The starting design is a nanobody that sits across a lysine-rich patch of strands and loops on a bacterial Cupin 2 conserved barrel domain protein. All structures and binding effects here are computed, not measured at the bench.

Target: MNIKELHTQEKPVSATSLFKSELGNATAIQILQGEKLKEHITKTPALLICVEGEVIFENEKGIKETLLSGDFVNIEPMVKHWVVGTIESQLILIK

Starting nanobody: QVQLVESGGGMVQPGGSLRLSCAASGFDIDDYDMSWVRRAPGKGPEWVSDIEDIDGDTWYADSVKGRFTISRDNAKNTLYLQMNSLKPEDTALYYCARIELNLGGTRYHWGQGTQVTVSS

Backbone model:
């Protein structure tokens, strides 16, 4: 199964559980072209992986990273961040 | 128009259980981080629990961990707090809050609260 197929509704940003255990989880995230995963804070370290497409990750500390397919970023806990899809993109968030 | 209405409070003996509800209107509950906060008599606000909008991760204050469970029902647009093994120290006015983060700061939207009283 392809992770794109997990998103059955046309939402600007869609999130669906990919994997969940007692020790951690992975969430499939789809961002449509031009849409934004709004400002968030995570309480623990997280890993954001771009599987397909192109997104721009930014945080309040001035980090700005363009993520293409196969690229990833480590999300610093308690630091405000946001993600903009320049094209329709498929991401995985691991915590 | 954002509105949060808490309910389910009441009087209960130590060791008892209650389930609080927070009915949301004017927004979808799964689009925002949501929180429970309580205020005991004569004290300032105390954070109790959060549920994250994206992945549904839950977080608890040490004082309630293992006894309280936050959850949501997106179809009913309702947030819940299941409270088990209640103690007199849990007596407080419990508030539901929507958390909005943006570049200009953090905004909170609060309900009016529901009273929980734990006593013999």
């Amino acid at each position: 199964m392809n992770i794109k197929e997990l998103h059955t509704q046309e939402k600007p940003v869609s999130a669906t559980s990919l994997f969940k255990s007692e020790l951690g989880n992975a969430t499939a995230i789809q961002i449509l072209q031009g849409e934004k995963l709004k400002e968030h804070i995570t309480k623990t370290p997280a890993l954001l992986i771009c599987v397909e497409g192109e997104v721009i990750f930014e945080n309040e500390k001035g980090i700005k990273e363009t993520l293409l397919s196969g690229d990833f970023v480590n999300i610093e806990p308690m630091v405000k961040h946001w993600v903009v899809g320049t094209i329709e993109s498929q991401l995985i968030l691991i915590k | 128009q954002v509105q949060l209405v808490e309910s389910g409070g009441g009087m209960v003996q130590p060791g008892g259980s209650l389930r609080l509800s927070c009915a949301a209107s004017g927004f979808d509950i799964d689009d925002y981080d949501m929180s429970w906060v309580r205020r005991a008599p004569g004290k300032g606000p105390e954070w109790v629990s959060d549920i994250e909008d994206i992945d549904g991760d839950t977080w608890y204050a040490d004082s309630v961990k293992g006894r309280f469970t936050i959850s949501r029902d997106n179809a009913k647009n309702t947030l819940y707090l299941q409270m088990n093994s209640l103690k007199p120290e849990d007596t407080a006015l419990y508030y539901c809050a929507r958390i909005e983060l943006n570049l200009g700061g953090t905004r909170y939207h609060w309900g009016q609260g529901t009273q929980v009283t734990v006593s013999s």

Numbering is sequential along each chain, without an antibody scheme. In CDR2, E52, D55 and D57 gather around target K95, D50 pairs with target K43, and I54 rests against target A15, L37 and H40. CDR1 meets target K38 through D31 and Y32, while CDR3 covers target E39 to I41, K80 and W82.

## Trial 1: E52P and L101Y

Binder E52 forms a salt bridge with target K95, and L101 lies against target E39, H40, I41 and K80. Predicted binding strength for this variant is lower than for the start. It has no reliable pose, though losing the salt bridge may contribute.

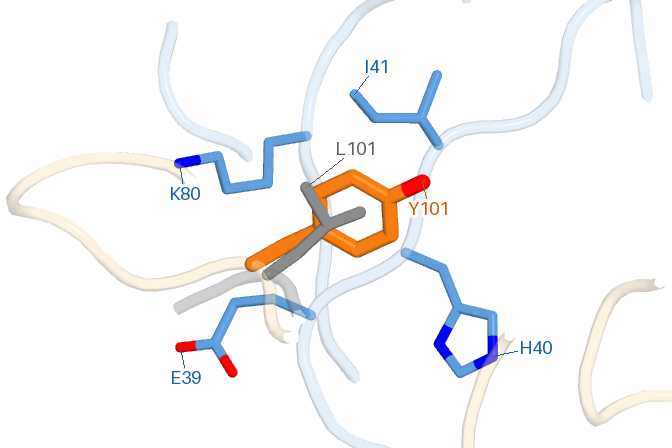
L101Y beside target E39, H40, I41 and K80, with the old side chain gray, the new one orange and target residues blue. Throughout, dashed lines are the polar contacts of just the one model drawn; the text goes by what most predictions agree on, which may be fewer bonds.

## Trial 2: D53H and D57W

Binder D53 pairs with target K38 and hydrogen-bonds to H40; D57 does likewise with target K95 and N25. With both swaps, the modelled complex seems more loosely bound. Its placement is uncertain, but removing acids beside lysines could be costly.

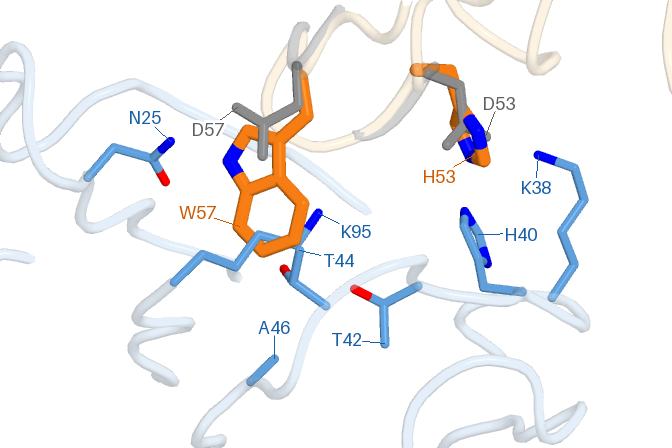
D57W and D53H laid onto the earlier pose, with target N25, K38, H40, T42, T44, A46 and K95.

## Trial 3: E52R and N102D

Binder E52 pairs with target K95, and the N102 backbone hydrogen-bonds to target K80. The prediction here is that binding is down. No dependable pose emerges, although arginine could repel K95.

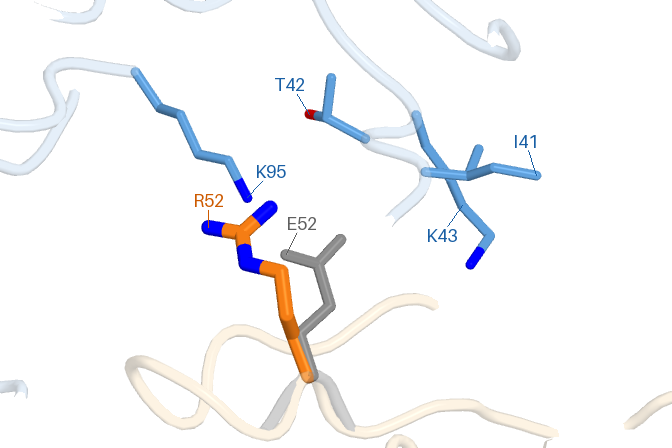
E52R laid onto the earlier pose, near target I41, T42, K43 and K95.

## Trial 4: D57Q and L103M

Binder D57 holds target N25 and K95, while L103 leans on target W82. Computed binding strength is about level with the start, which stays. Without a trustworthy pose, contacts cannot explain this.

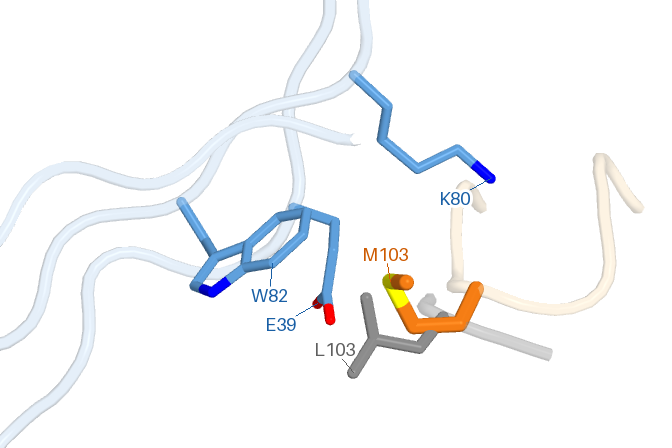
L103M beside target E39, K80 and W82.

## Trial 5: E52A

This lone swap removes a CDR2 carboxylate paired with target K95. The complex is predicted to be more loosely bound. The pose is unresolved, but every variant lacking E52 has slipped, suggesting that its charge matters.

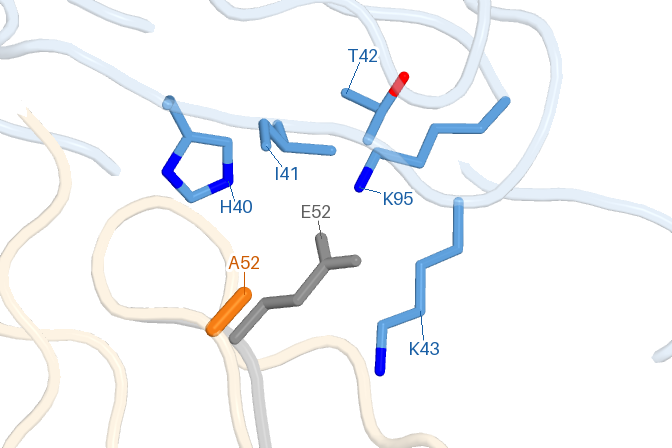
E52A near target H40, I41, T42, K43 and K95.

## Trial 6: L101Q and N102D

Binder L101 covers target E39 to I41 and K80, and the N102 backbone bonds to that lysine. Expected binding is down. The new contacts are uncertain; glutamine may pack less well than leucine.

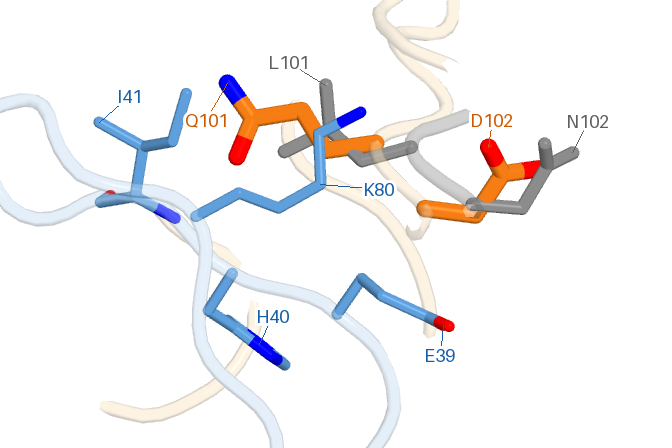
L101Q and N102D laid onto the earlier pose, with target E39, H40, I41 and K80.

## Trial 7: D30Y

In CDR1, D30 only grazes target K11. Predicted binding strength is roughly unchanged, so the swap is dropped. Y30 finds no lasting contact, while binder D28 picks up a salt bridge to K11, suggesting an adaptable edge.

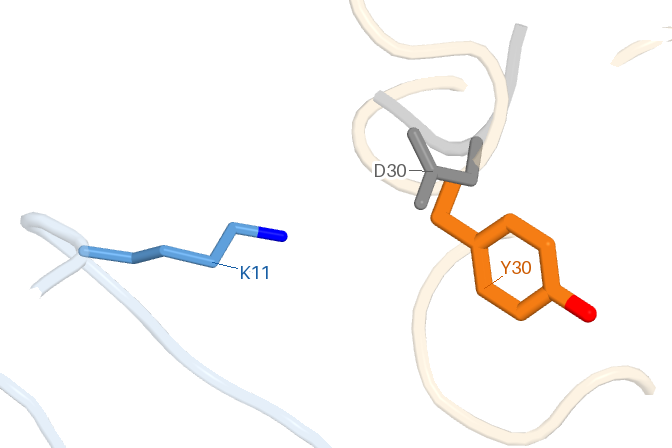
D30Y beside target K11.

## Trial 8: D33W and N102R

Binder D33 brushes target H40, and N102 makes its backbone bond to target K80. The modelled complex seems looser. With no clear pose, neither the added bulk nor the positive charge can be singled out.

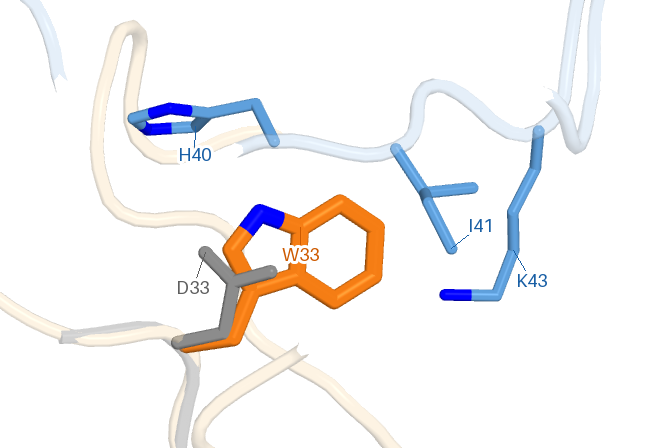
D33W laid onto the earlier pose, near target H40, I41 and K43.

## Trial 9: L101Y and N102P

Binder L101 rests on target E39, H40, I41 and K80, next to the N102 backbone bond to K80. Predicted binding is sharply up, making this the best design so far. Y101 and P102 keep the same partners. The ring may offer broader packing while proline stiffens the loop, but neither swap is tested alone.

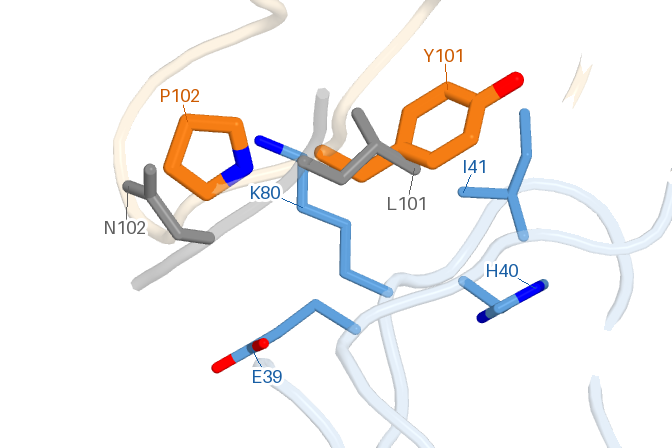
L101Y and N102P against target E39, H40, I41 and K80.

## Trial 10: W59E and G105Q

Binder W59 lies over target K43 and T44, and the G105 backbone bonds to target K80. Computed binding strength is far lower than for the best design so far. Q105 keeps its bond, but E59 touches only K43. Binder I54 also loses target H40, and D57 loses target N25. The missing indole surface may be responsible.

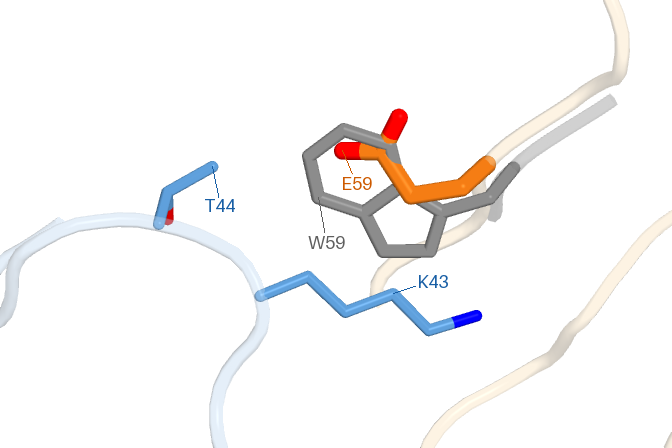
W59E beside target K43 and T44.

## Trial 11: D53Y and T106D

Binder D53 engages target K38 and H40, whereas T106 scarcely reaches target K80. The modelled complex seems more tightly bound, and both swaps carry forward. Y53 retains only the H40 packing, and D106 forms a salt bridge with K80. That bridge may outweigh the losses, which include binder I54's contact with H40 and binder G105's bond to K80.

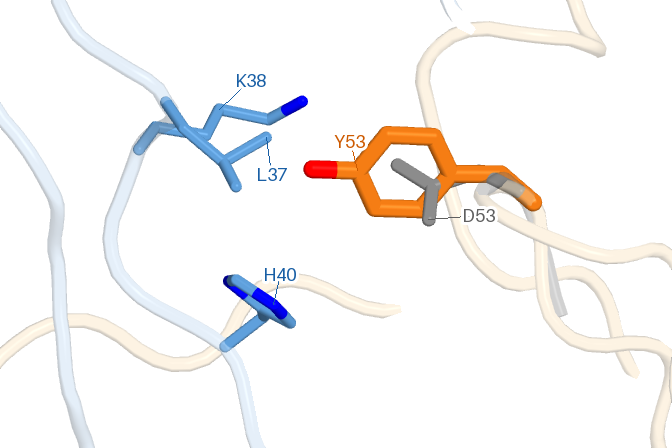
D53Y near target L37, K38 and H40.

## Trial 12: D55E and L103E

Binder D55 pairs with target K95, and L103 sits against target K80 and W82. Predicted binding is steeply down. E55 keeps K95 and adds target T27 and L93, but E103 merely skims K80. Elsewhere, binder Y53 and Y101 gain hydrogen bonds, while D31 loses target K11 and D57 loses target N25. Lost hydrophobic packing at 103 plausibly outweighs the gains.

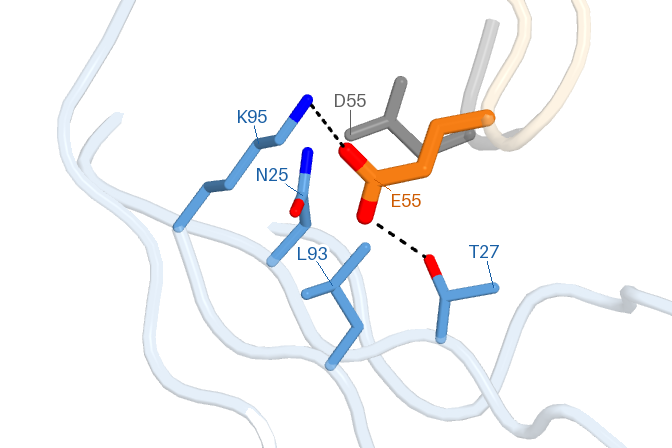
D55E among target N25, T27, L93 and K95.

## Trial 13: Y53M

Binder Y53 rests on target H40. Predicted binding strength is higher than for the best design so far, and methionine stays. M53 contacts both target K38 and H40, probably because its flexible chain can follow the lysine's hydrocarbon stem.

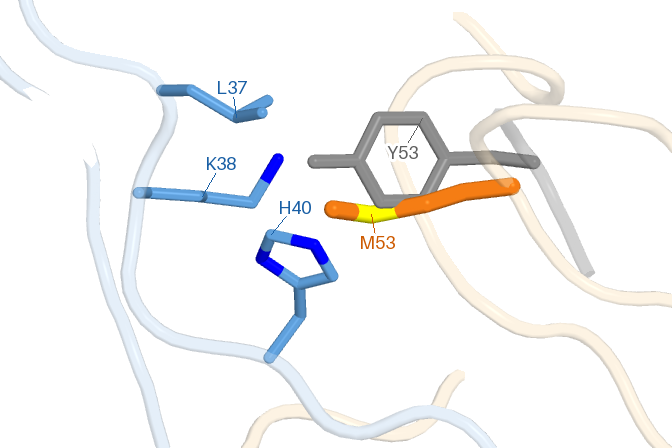
Y53M beside target L37, K38 and H40.

## Trial 14: D31Q and L103Q

The binder's D31 backbone bonds to target K38, and L103 contacts target K80 and W82. The computed complex seems much more loosely bound. Q31 keeps its bond and adds one to the target V13 backbone; Q103 retains only W82. A polar group at 103, or less negative charge in CDR1, could explain the drop.

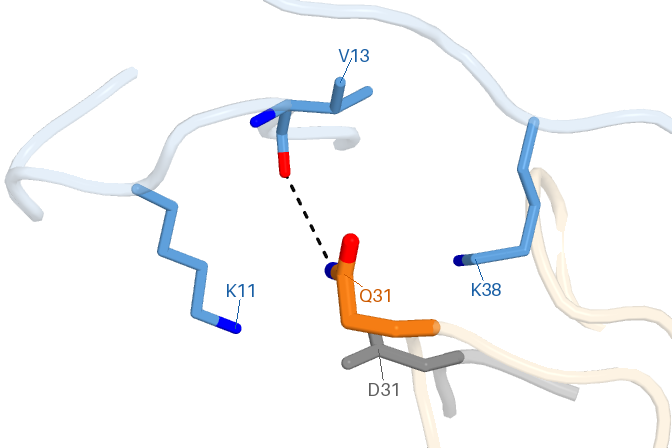
D31Q near target K11, V13 and K38.

## Trial 15: D33W

Binder D33 now has no consistent target contact. The prediction for tryptophan here is that binding is far down. No reliable pose remains to explain why, though the large ring may crowd the interface or distort the binder's loops.

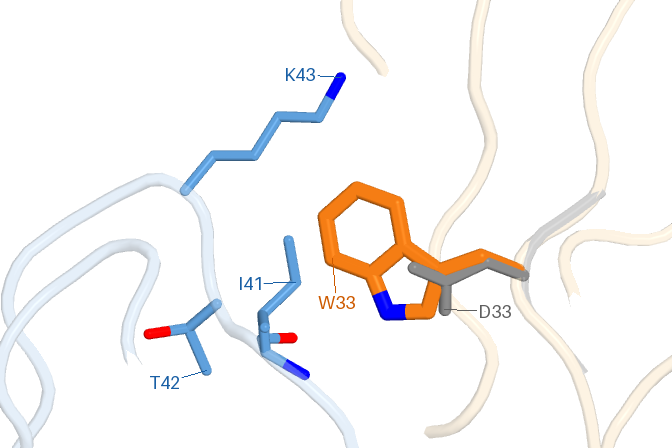
D33W laid onto the earlier pose, with target I41, T42 and K43.

## Trial 16: D57Y

Binder D57 hydrogen-bonds to target N25 and pairs with K95. Expected binding strength is lower than for the best design so far. Y57 instead lies against target T44 and K95, and binder E52 gains a bond to the target K43 backbone. These apparently fail to replace the aspartate's polar contacts.

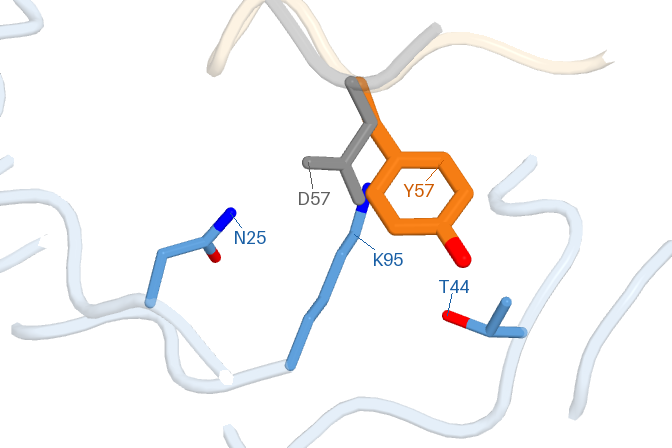
D57Y beside target N25, T44 and K95.

## Trial 17: Y101S and P102Q

Binder Y101 covers target H40, I41 and K80, and the P102 backbone bonds to K80. The modelled complex seems far looser. S101 reaches only K80, while Q102 keeps the bond. Binder I54 and G105 regain target A15 and K80, respectively, but probably cannot offset the lost ring and loop stiffness.

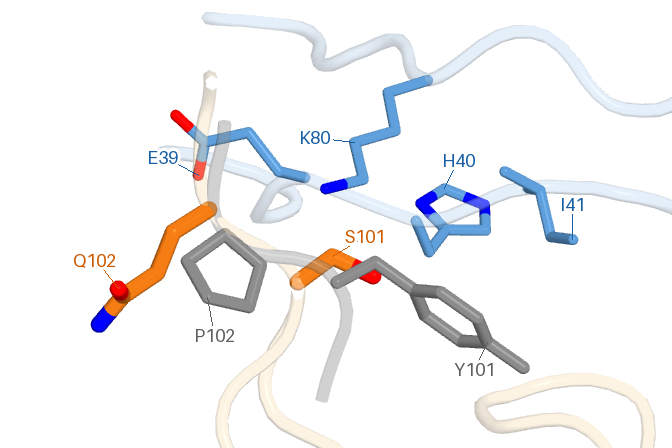
Y101S and P102Q near target E39, H40, I41 and K80.

## Trial 18: M53H and P102D

Binder M53 lies along target K38 and H40, and P102 makes the backbone bond to target K80. Computed binding is down by a wide margin. H53 hardly meets H40, although D102 keeps the bond and binder Y101 regains target E39. Poorer packing and a floppier CDR3 may both contribute.

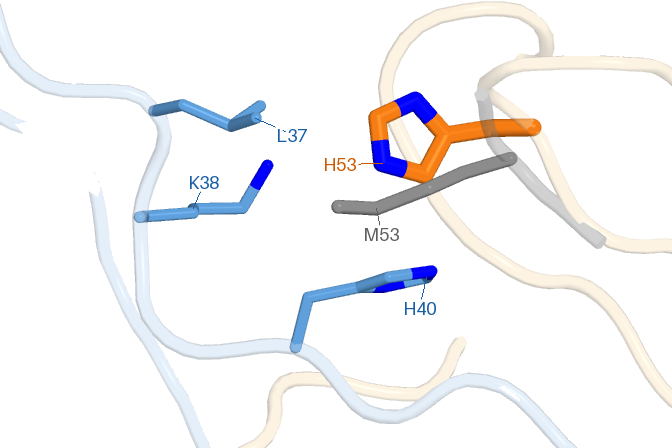
M53H beside target L37, K38 and H40.

## Trial 19: Y101R and L103W

Binder Y101 contacts target H40, I41 and K80, and L103 contacts target K80 and W82. Predicted binding strength is far below the best design so far. R101 keeps those partners, but W103 leaves its site and just grazes target E60. Tryptophan may be too large, and arginine may be unwelcome beside K80.

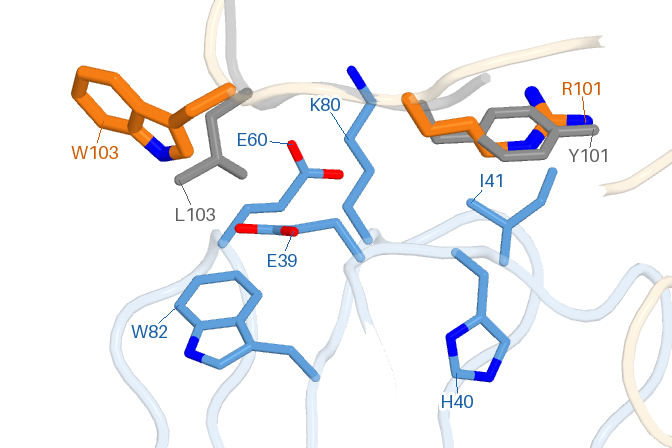
Y101R and L103W with target E39, H40, I41, E60, K80 and W82.

## What the target wants

The best design overall comes from trial 13 and carries D53M, L101Y, N102P and T106D. It is predicted to bind far better than the start, with moderate confidence in the interface.

Final nanobody: QVQLVESGGGMVQPGGSLRLSCAASGFDIDDYDMSWVRRAPGKGPEWVSDIEMIDGDTWYADSVKGRFTISRDNAKNTLYLQMNSLKPEDTALYYCARIEYPLGGDRYHWGQGTQVTVSS

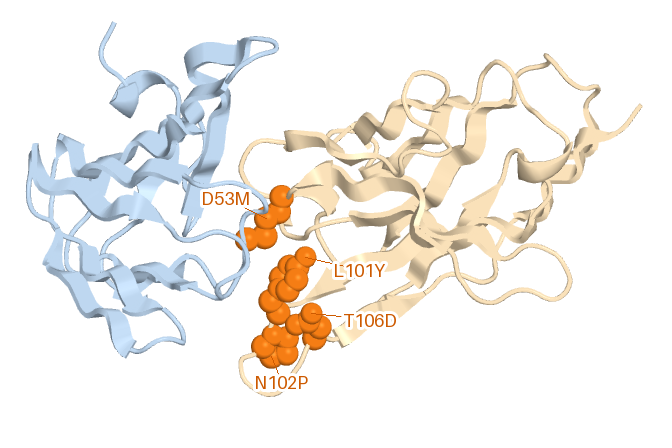
The final complex, with the target pale blue, the binder pale orange and side chains that differ from the start as orange spheres.

The predictions favor acids facing the target's lysines: binder E52, D55 and D57 around K95, D50 at K43, D106 at K80 and, less critically, D30 at K11. Single swaps support E52 and D57 most directly, although a variant carrying Q57 holds level.

Between these charges, they favor well-fitted packing groups. In CDR2, that means methionine at 53 against target K38 and H40, and tryptophan at 59 over target K43 and T44, with the untested I54 against target I29, L37 and L93. In CDR3, it means tyrosine at 101 together with proline at 102 by target H40, I41 and K80, and a medium-sized hydrophobic residue at 103 against target W82.

The predictions argue against removing the acid at binder position 52, putting an aromatic ring at 57 or placing tryptophan at 33. Paired swaps also caution, less conclusively, against glutamate at 59, histidine at 53, nonaromatic polar residues at 101, giving up proline at 102, and polar or oversized residues at 103.